Student: Which surface does this minibinder cover on UPF0102 protein BCB69_01265 from Dialister?

Target: MNKFYLGRLGELLTIQYLKAKGYKLLIHSYKRAHGEIDLIMQDKDVLVFIEVKTRSSKYFGEPIESVTMHKIQKIRFTAKQFLIEKDIHNKEVRFDVVEVKLYQGKNAKFRHIRNAF

Starting binder: DEMIKIVLMMLKVFRKLLELEIKENGGKPSADEKAAIKEIKKLEKMSDEEAEKKIAKALKKVDDDKVEKKWDAGDMKGAAFLLTGALKKLD

Backbone model:
Amino acid sequence: MNKFYLGRLGELLTIQYLKAKGYKLLIHSYKRAHGEIDLIMQDKDVLVFIEVKTRSSKYFGEPIESVTMHKIQKIRFTAKQFLIEKDIHNKEVRFDVVEVKLYQGKNAKFRHIRNAF
Amino acid sequence: DEMIKIVLMMLKVFRKLLELEIKENGGKPSADEKAAIKEIKKLEKMSDEEAEKKIAKALKKVDDDKVEKKWDAGDMKGAAFLLTGALKKLD
């Protein structure tokens, strides 16, 4: 069982899904010493930091990990690092969660939670 | 093998995203991009069972740790190019 690959597939599917809605991808997997952001995308003039949570039909009984306060703090900190590194200021930002449900032989289903934290 | 099925799905999604990116930029694909797209389209034309067998062979030849490291680092093109390069050599 390879949850690592399942998570990466979910991220690719989310990129495809959001691009179809007009989003632009800036960075896939932004990693720094104190945190990681799965996707950094742009929704018109809004910079969107996205956490992707992926489920497979084979694991429907598995609990989906909650986004803990500690993980939220790490994501927010890492987003500030991105803004500093890119010298971005006076930009509206948003933190979203996208839940991806995978079904064997069928299209994925998405639940997009805007402003999740 | 569940991993192989996931890898096949990742390649299919990657091919679609790559072609969309190329079209959005009004550009022409690089030689590596063109080759990768061609190999993935070959996989899409065969049955999933046949494609999975070829992917399994390619992963053994390329050392799947290298593909995994690139995907973990967010280098989706690099990972896809390693795997599709190995697929090409199986012919």
């Amino acid at each position: 069982m390879n949850k690592f690959y399942l998570g990466r597939l979910g991220e690719l599917l989310t990129i495809q899904y959001l691009k179809a809605k007009g989003y632009k991808l800036l960075i896939h997997s932004y990693k720094r010493a104190h945190g990681e952001i799965d996707l950094i995308m742009q929704d018109k003039d809004v910079l969107v930091f996205i956490e992707v949570k992926t489920r497979s039909s084979k694991y429907f009984g598995e609990p989906i990990e909650s986004v803990t306060m500690h993980k939220i703090q790490k994501i927010r900190f890492t987003a500030k690092q991105f803004l500093i590194e890119k010298d971005i200021h006076n930009k509206e930002v948003r933190f979203d969660v996208v839940e991806v449900k995978l079904y064997q032989g069928k299209n994925a289903k998405f639940r997009h939670i805007r402003n999740a934290f | 093998d569940e991993m192989i099925k996931i890898v096949l799905m990742m390649l299919k999604v990657f091919r679609k995203l790559l072609e969309l990116e190329i079209k959005e930029n009004g550009g022409k694909p690089s030689a590596d991009e063109k080759a990768a797209i061609k190999e993935i389209k070959k996989l899409e034309k065969m049955s999933d069972e046949e494609a999975e067998k070829k992917i399994a062979k390619a992963l053994k030849k390329v050392d799947d740790d290298k593909v995994e490291k690139k995907w973990d680092a967010g280098d989706m093109k690099g990972a896809a190019f390693l795997l599709t390069g190995a697929l090409k050599k199986l012919d």

Tutor: Mostly one helix, where target Phe4, Tyr5, Leu9, Leu12 and Leu13 form a hydrophobic strip, bordered by its positively charged Arg8, Lys19 and Lys31. All structures and outcomes here are computed predictions, plausible but unverified by experiment. Each trial swaps binder residues in the parent sequence, the best design so far.

Student: What about arginine in place of Lys16, methionine in place of Leu20, aspartate in place of Glu68 and phenylalanine in place of Gly74?

Tutor: Predicted affinity is much lower. Phe74 lies against target Arg8, Ser29 and Glu36, while binder Asp72 loses its backbone hydrogen bond to that arginine. The ring may crowd this corner.

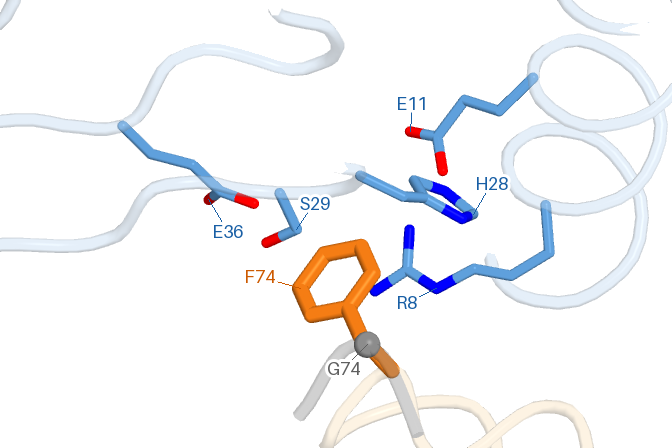
Phenylalanine (orange) in place of Gly74 (gray), near target Arg8, Ser29 and Glu36 (blue). Dashes in these pictures mark polar contacts in a single prediction; some don't hold up in repeat predictions, and the text doesn't count them.

Student: And alanine in place of Lys16, glycine in place of Leu20, glutamine in place of Glu68 and aspartate in place of Ala73?

Tutor: Predicted affinity is essentially unchanged, so the parent sequence stays. Gln68 hydrogen-bonds to target Tyr5, while Gly20 gives up target Lys19, suggesting that contact is dispensable.

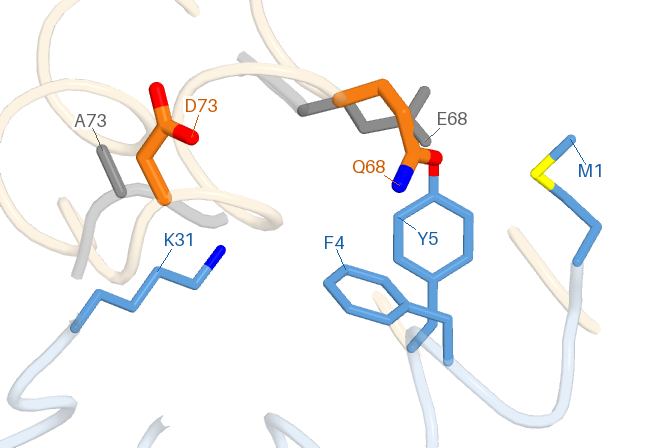
Glutamine in place of Glu68 and aspartate in place of Ala73, with target Tyr5 and Lys31.

Student: Glutamine in place of Glu2, valine in place of Ile6, threonine in place of Val13 and lysine in place of Trp71?

Tutor: The modelled interaction gets far weaker, with no reliable placement. Losing tryptophan's ring against target Phe4 and Tyr5 may contribute.

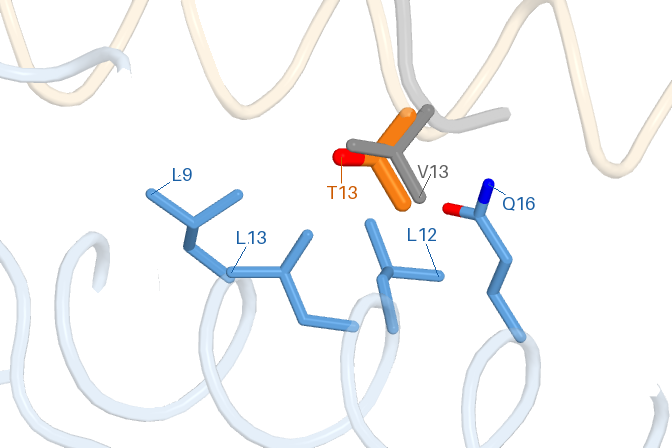
Threonine in place of Val13, near target Leu12 and Leu13.

Student: Histidine in place of Glu2, valine in place of Ile6 and leucine in place of Asp72?

Tutor: These are expected to reduce affinity. Positions 6 and 72 keep their partners, so contacts explain little, though leucine removes a negative charge near target Arg8 and Lys31.

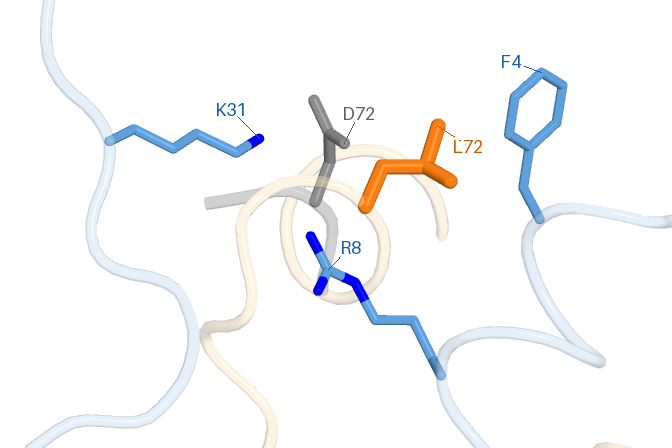
Leucine in place of Asp72, near target Phe4, Arg8 and Lys31.

Student: How about isoleucine in place of Glu2, Trp71 and Asp72, with tryptophan in place of Asp64?

Tutor: That is far inferior by the score, and its placement is uncertain. It removes both a ring and a charge that plausibly suit target Phe4 and Arg8.

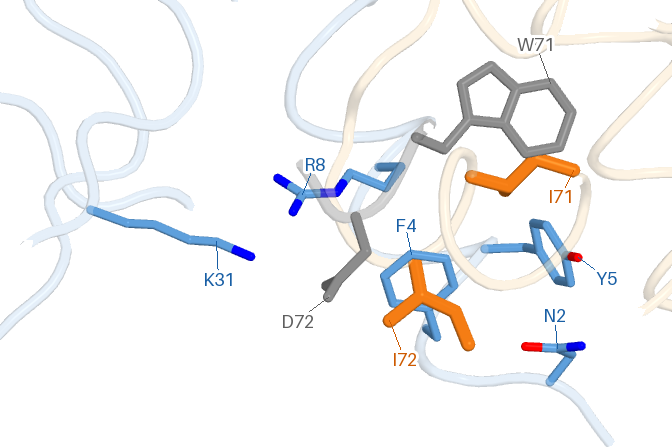
Isoleucine in place of Trp71 and Asp72, overlaid on the parent's pose near target Phe4 and Arg8.

Student: Alanine in place of Glu2, tyrosine in place of Glu68, and glutamate in place of Asp72 and Gly74?

Tutor: Predicted affinity is much lower. Binder Glu68 and Asp72 normally touch target Phe4, but without a dependable structure the cause is unclear.

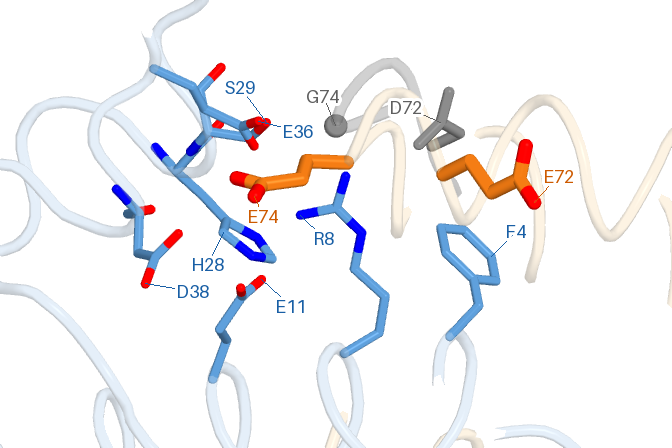
Glutamate in place of Asp72 and Gly74, overlaid on the parent's pose near target Arg8 and Glu36.

Student: Isoleucine in place of Glu2, tyrosine in place of Leu17 and arginine in place of Asp72?

Tutor: The modelled interaction gets much weaker, with no settled arrangement. Tyrosine may overfill leucine's place against target Leu12 and Ile15, and arginine may repel target Arg8.

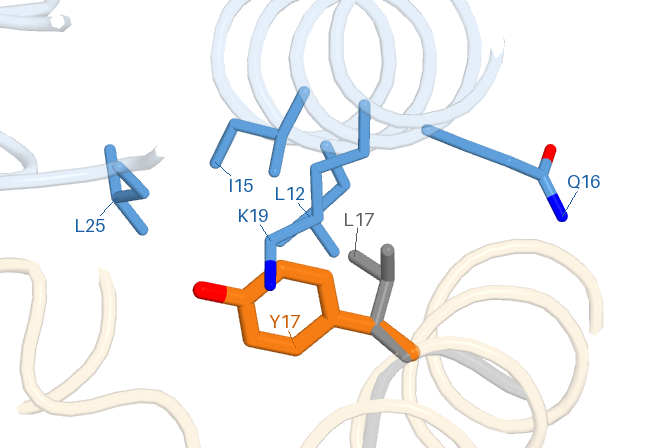
Tyrosine in place of Leu17, overlaid on the parent's pose near target Leu12 and Ile15.

Student: What of leucine in place of Lys16, serine in place of Glu24, tryptophan in place of Glu68 and isoleucine in place of Met76?

Tutor: They are expected to reduce affinity sharply. The geometry is uncertain, but serine cannot keep the salt bridge to target Lys19, and branched isoleucine may fit target Leu12 and His28 less well than flexible methionine.

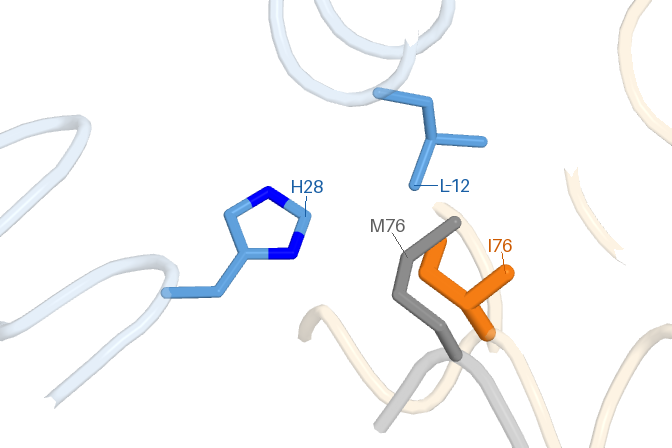
Isoleucine in place of Met76, near target Leu12 and His28.

Student: Leucine in place of Glu2, arginine in place of Met10 and lysine in place of Glu68?

Tutor: This trial is far inferior by the score, without a trustworthy complex. Methionine rests on target Leu9 and Leu12, where burying a charge is probably costly.

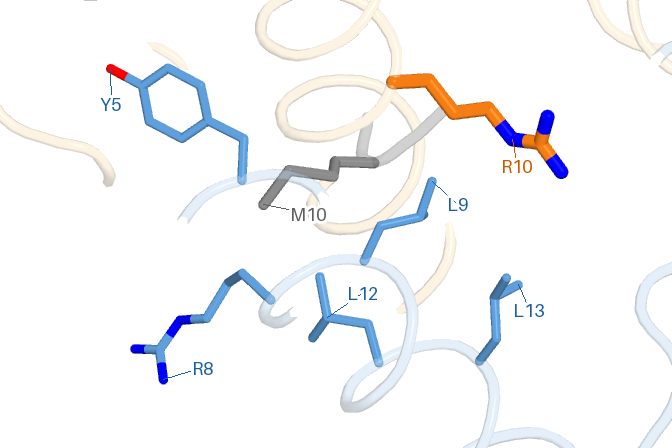
Arginine in place of Met10, near target Leu9 and Leu12.

Student: Leucine in place of Glu2, glycine in place of Glu24 and alanine in place of Glu68?

Tutor: Predicted affinity is lower. Leu2 reaches target Tyr59, but that apparently cannot offset position 68 leaving target Phe4, and positions 20 and 24 leaving target Lys19.

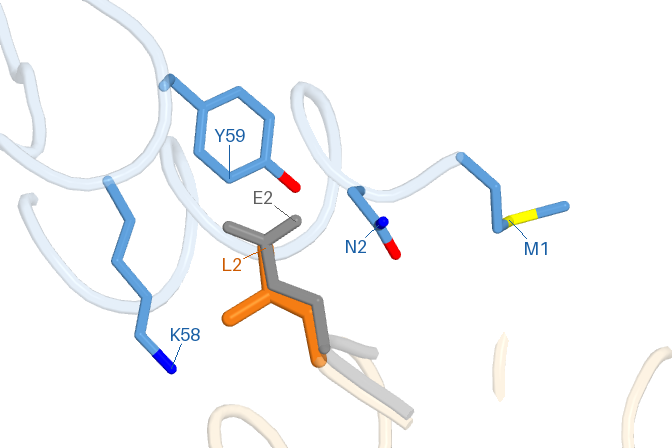
Leucine in place of Glu2, near target Lys58 and Tyr59.

Student: And tryptophan in place of Glu2, histidine in place of Met3, tyrosine in place of Leu17 and glutamine in place of Asp72?

Tutor: The modelled interaction gets far weaker, and its geometry is unresolved. Bulk at 17 and lost negative charge at 72 are again suspects, neither tested alone.

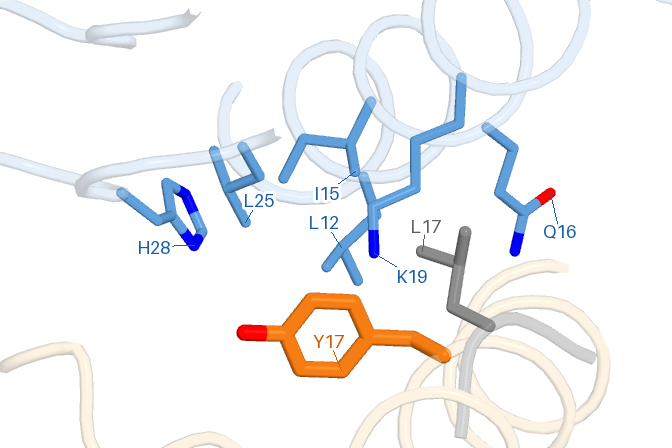
Tyrosine in place of Leu17, near target Leu12, Ile15 and Gln16.

Student: Alanine in place of Val13, tyrosine in place of Glu68 and arginine in place of Met76?

Tutor: That is inferior by the score. Arg76 hydrogen-bonds to target His28, but binder positions 10, 17 and 76 all lose target Leu12, and Ala13 loses target Leu13, probably leaving the strip poorly covered.

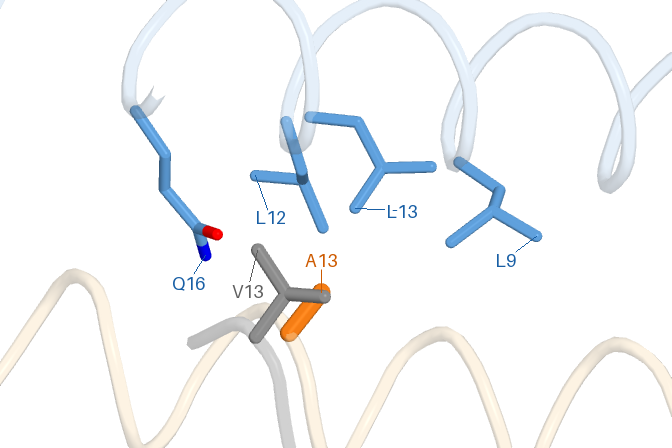
Alanine in place of Val13, near target Leu12 and Leu13.

Student: Aspartate in place of Glu2, leucine in place of Ile6 and methionine in place of Glu24?

Tutor: These are expected to reduce affinity. Position 6 shifts from target Leu9 to target Leu6, and the salt bridge to target Lys19 disappears. Either could matter.

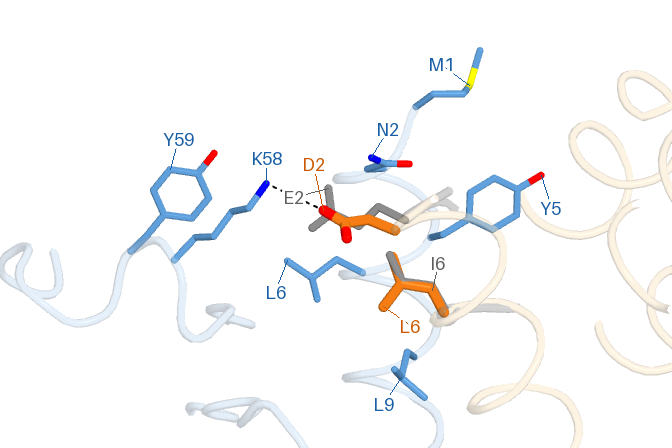
Leucine in place of Ile6 and aspartate in place of Glu2, with target Tyr5, Leu6 and Lys58.

Student: Aspartate in place of Glu2, alanine in place of Val13 and histidine in place of Leu17?

Tutor: The modelled interaction gets weaker. Asp2 gains a salt bridge to target Lys58, but thinner packing seems to outweigh it: binder Ile6, Met10 and Ala13 lose target Leu9, Leu12 and Leu13, respectively.

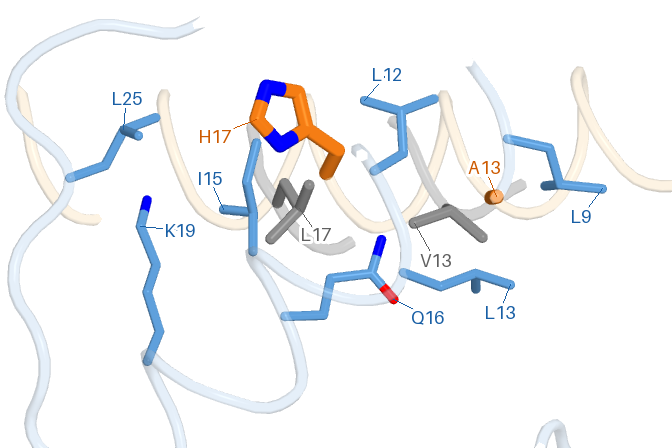
Alanine in place of Val13 and histidine in place of Leu17, near target Leu12 and Ile15.

Student: How about leucine in place of Glu2, alanine in place of Ile6, glycine in place of Val13 and asparagine in place of Asp64?

Tutor: Predicted affinity is lower. Asn64 adds a hydrogen bond to target Tyr5, but the smaller residues at 6 and 13 abandon target Leu9, Leu12 and Leu13, and binder Glu24 loses its salt bridge.

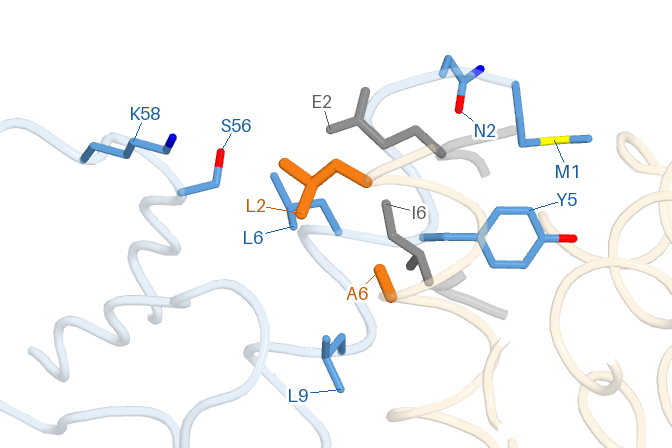
Alanine in place of Ile6 and leucine in place of Glu2, with target Leu6, Leu9 and Ser56.

Student: Isoleucine in place of Val13, glutamate in place of Asp72 and asparagine in place of Gly74?

Tutor: This is inferior by the score. Ile13 keeps target Leu12 and Leu13, so the trouble may lie elsewhere. Asn74 hydrogen-bonds to the backbone of target His28, but binder Met76 loses that histidine, and position 72 loses target Lys31.

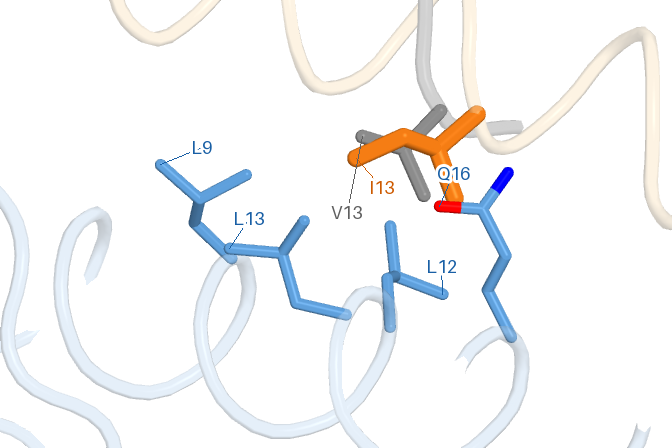
Isoleucine in place of Val13, near target Leu12 and Leu13.

Student: Arginine in place of Lys5, threonine in place of Val13, glutamine in place of Leu20 and alanine in place of Lys45?

Tutor: Predicted affinity is higher, and all four swaps enter the parent sequence. Threonine, branched like valine, still meets target Leu12 and Leu13. Arg5 and Gln20 only graze the target, and Ala45 has no lasting contact. Binder Glu2 gains a hydrogen bond to target Ser56, and binder Met3 reaches target Met1 and Asn2. These gains may help, but other packing is lost, and no single swap can take the credit.

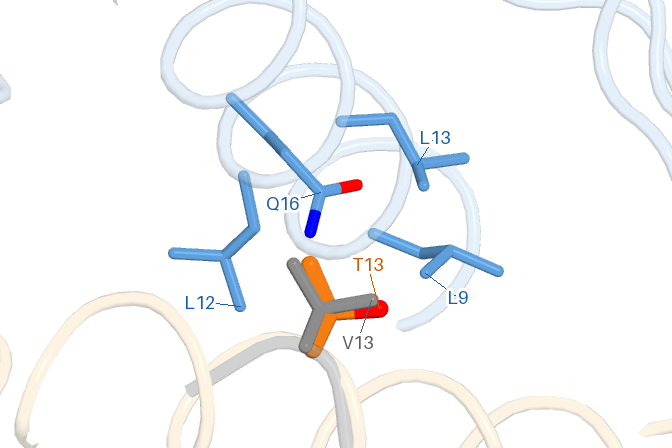
Threonine in place of Val13, near target Leu12, Leu13 and Gln16.

Student: Glutamate in place of Met3, glutamine in place of Met9 and methionine in place of Ala80?

Tutor: The modelled interaction gets stronger, and these swaps are kept. Glu3 and Gln9 retain target Tyr5 and Leu9, respectively, while shedding other partners, and Met80 makes no persistent contact. Binder Met10 regains target Leu12 and adds target Arg8, so the benefit may be indirect.

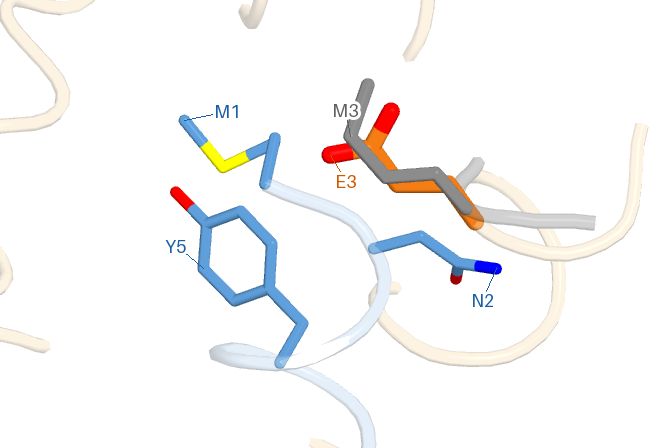
Glutamate in place of Met3, near target Met1, Asn2 and Tyr5.

Student: Which design is best overall?

Tutor: The one carrying those last seven swaps, whose predicted affinity is far higher than at the start: DEEIRIVLQMLKTFRKLLEQEIKENGGKPSADEKAAIKEIKKLEAMSDEEAEKKIAKALKKVDDDKVEKKWDAGDMKGAMFLLTGALKKLD

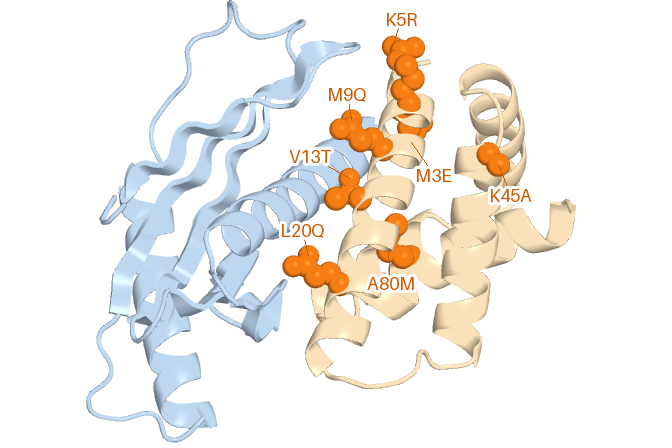
The final complex, with the target pale blue, the binder pale orange and changed side chains as orange spheres.

Student: So what does this target want?

Tutor: The predictions favor covering its hydrophobic strip with medium-sized nonpolar side chains: binder Ile6, Met10, Leu17 and Met76, with compact, branched threonine or valine at 13. Binder Trp71 supplies a broad ring against target Phe4, Arg8, Leu12 and His28. At the borders, acidic binder Glu24 and Asp72 pair with target Lys19 and Lys31, while binder positions 3, 9 and 20 accept polar residues.

Since swaps come in groups, the cautions are inferences. The predictions favor designs that avoid shrinking positions 6 or 13, putting charge at 10, placing rings at 17, replacing Trp71 or Gly74, or removing those two acids.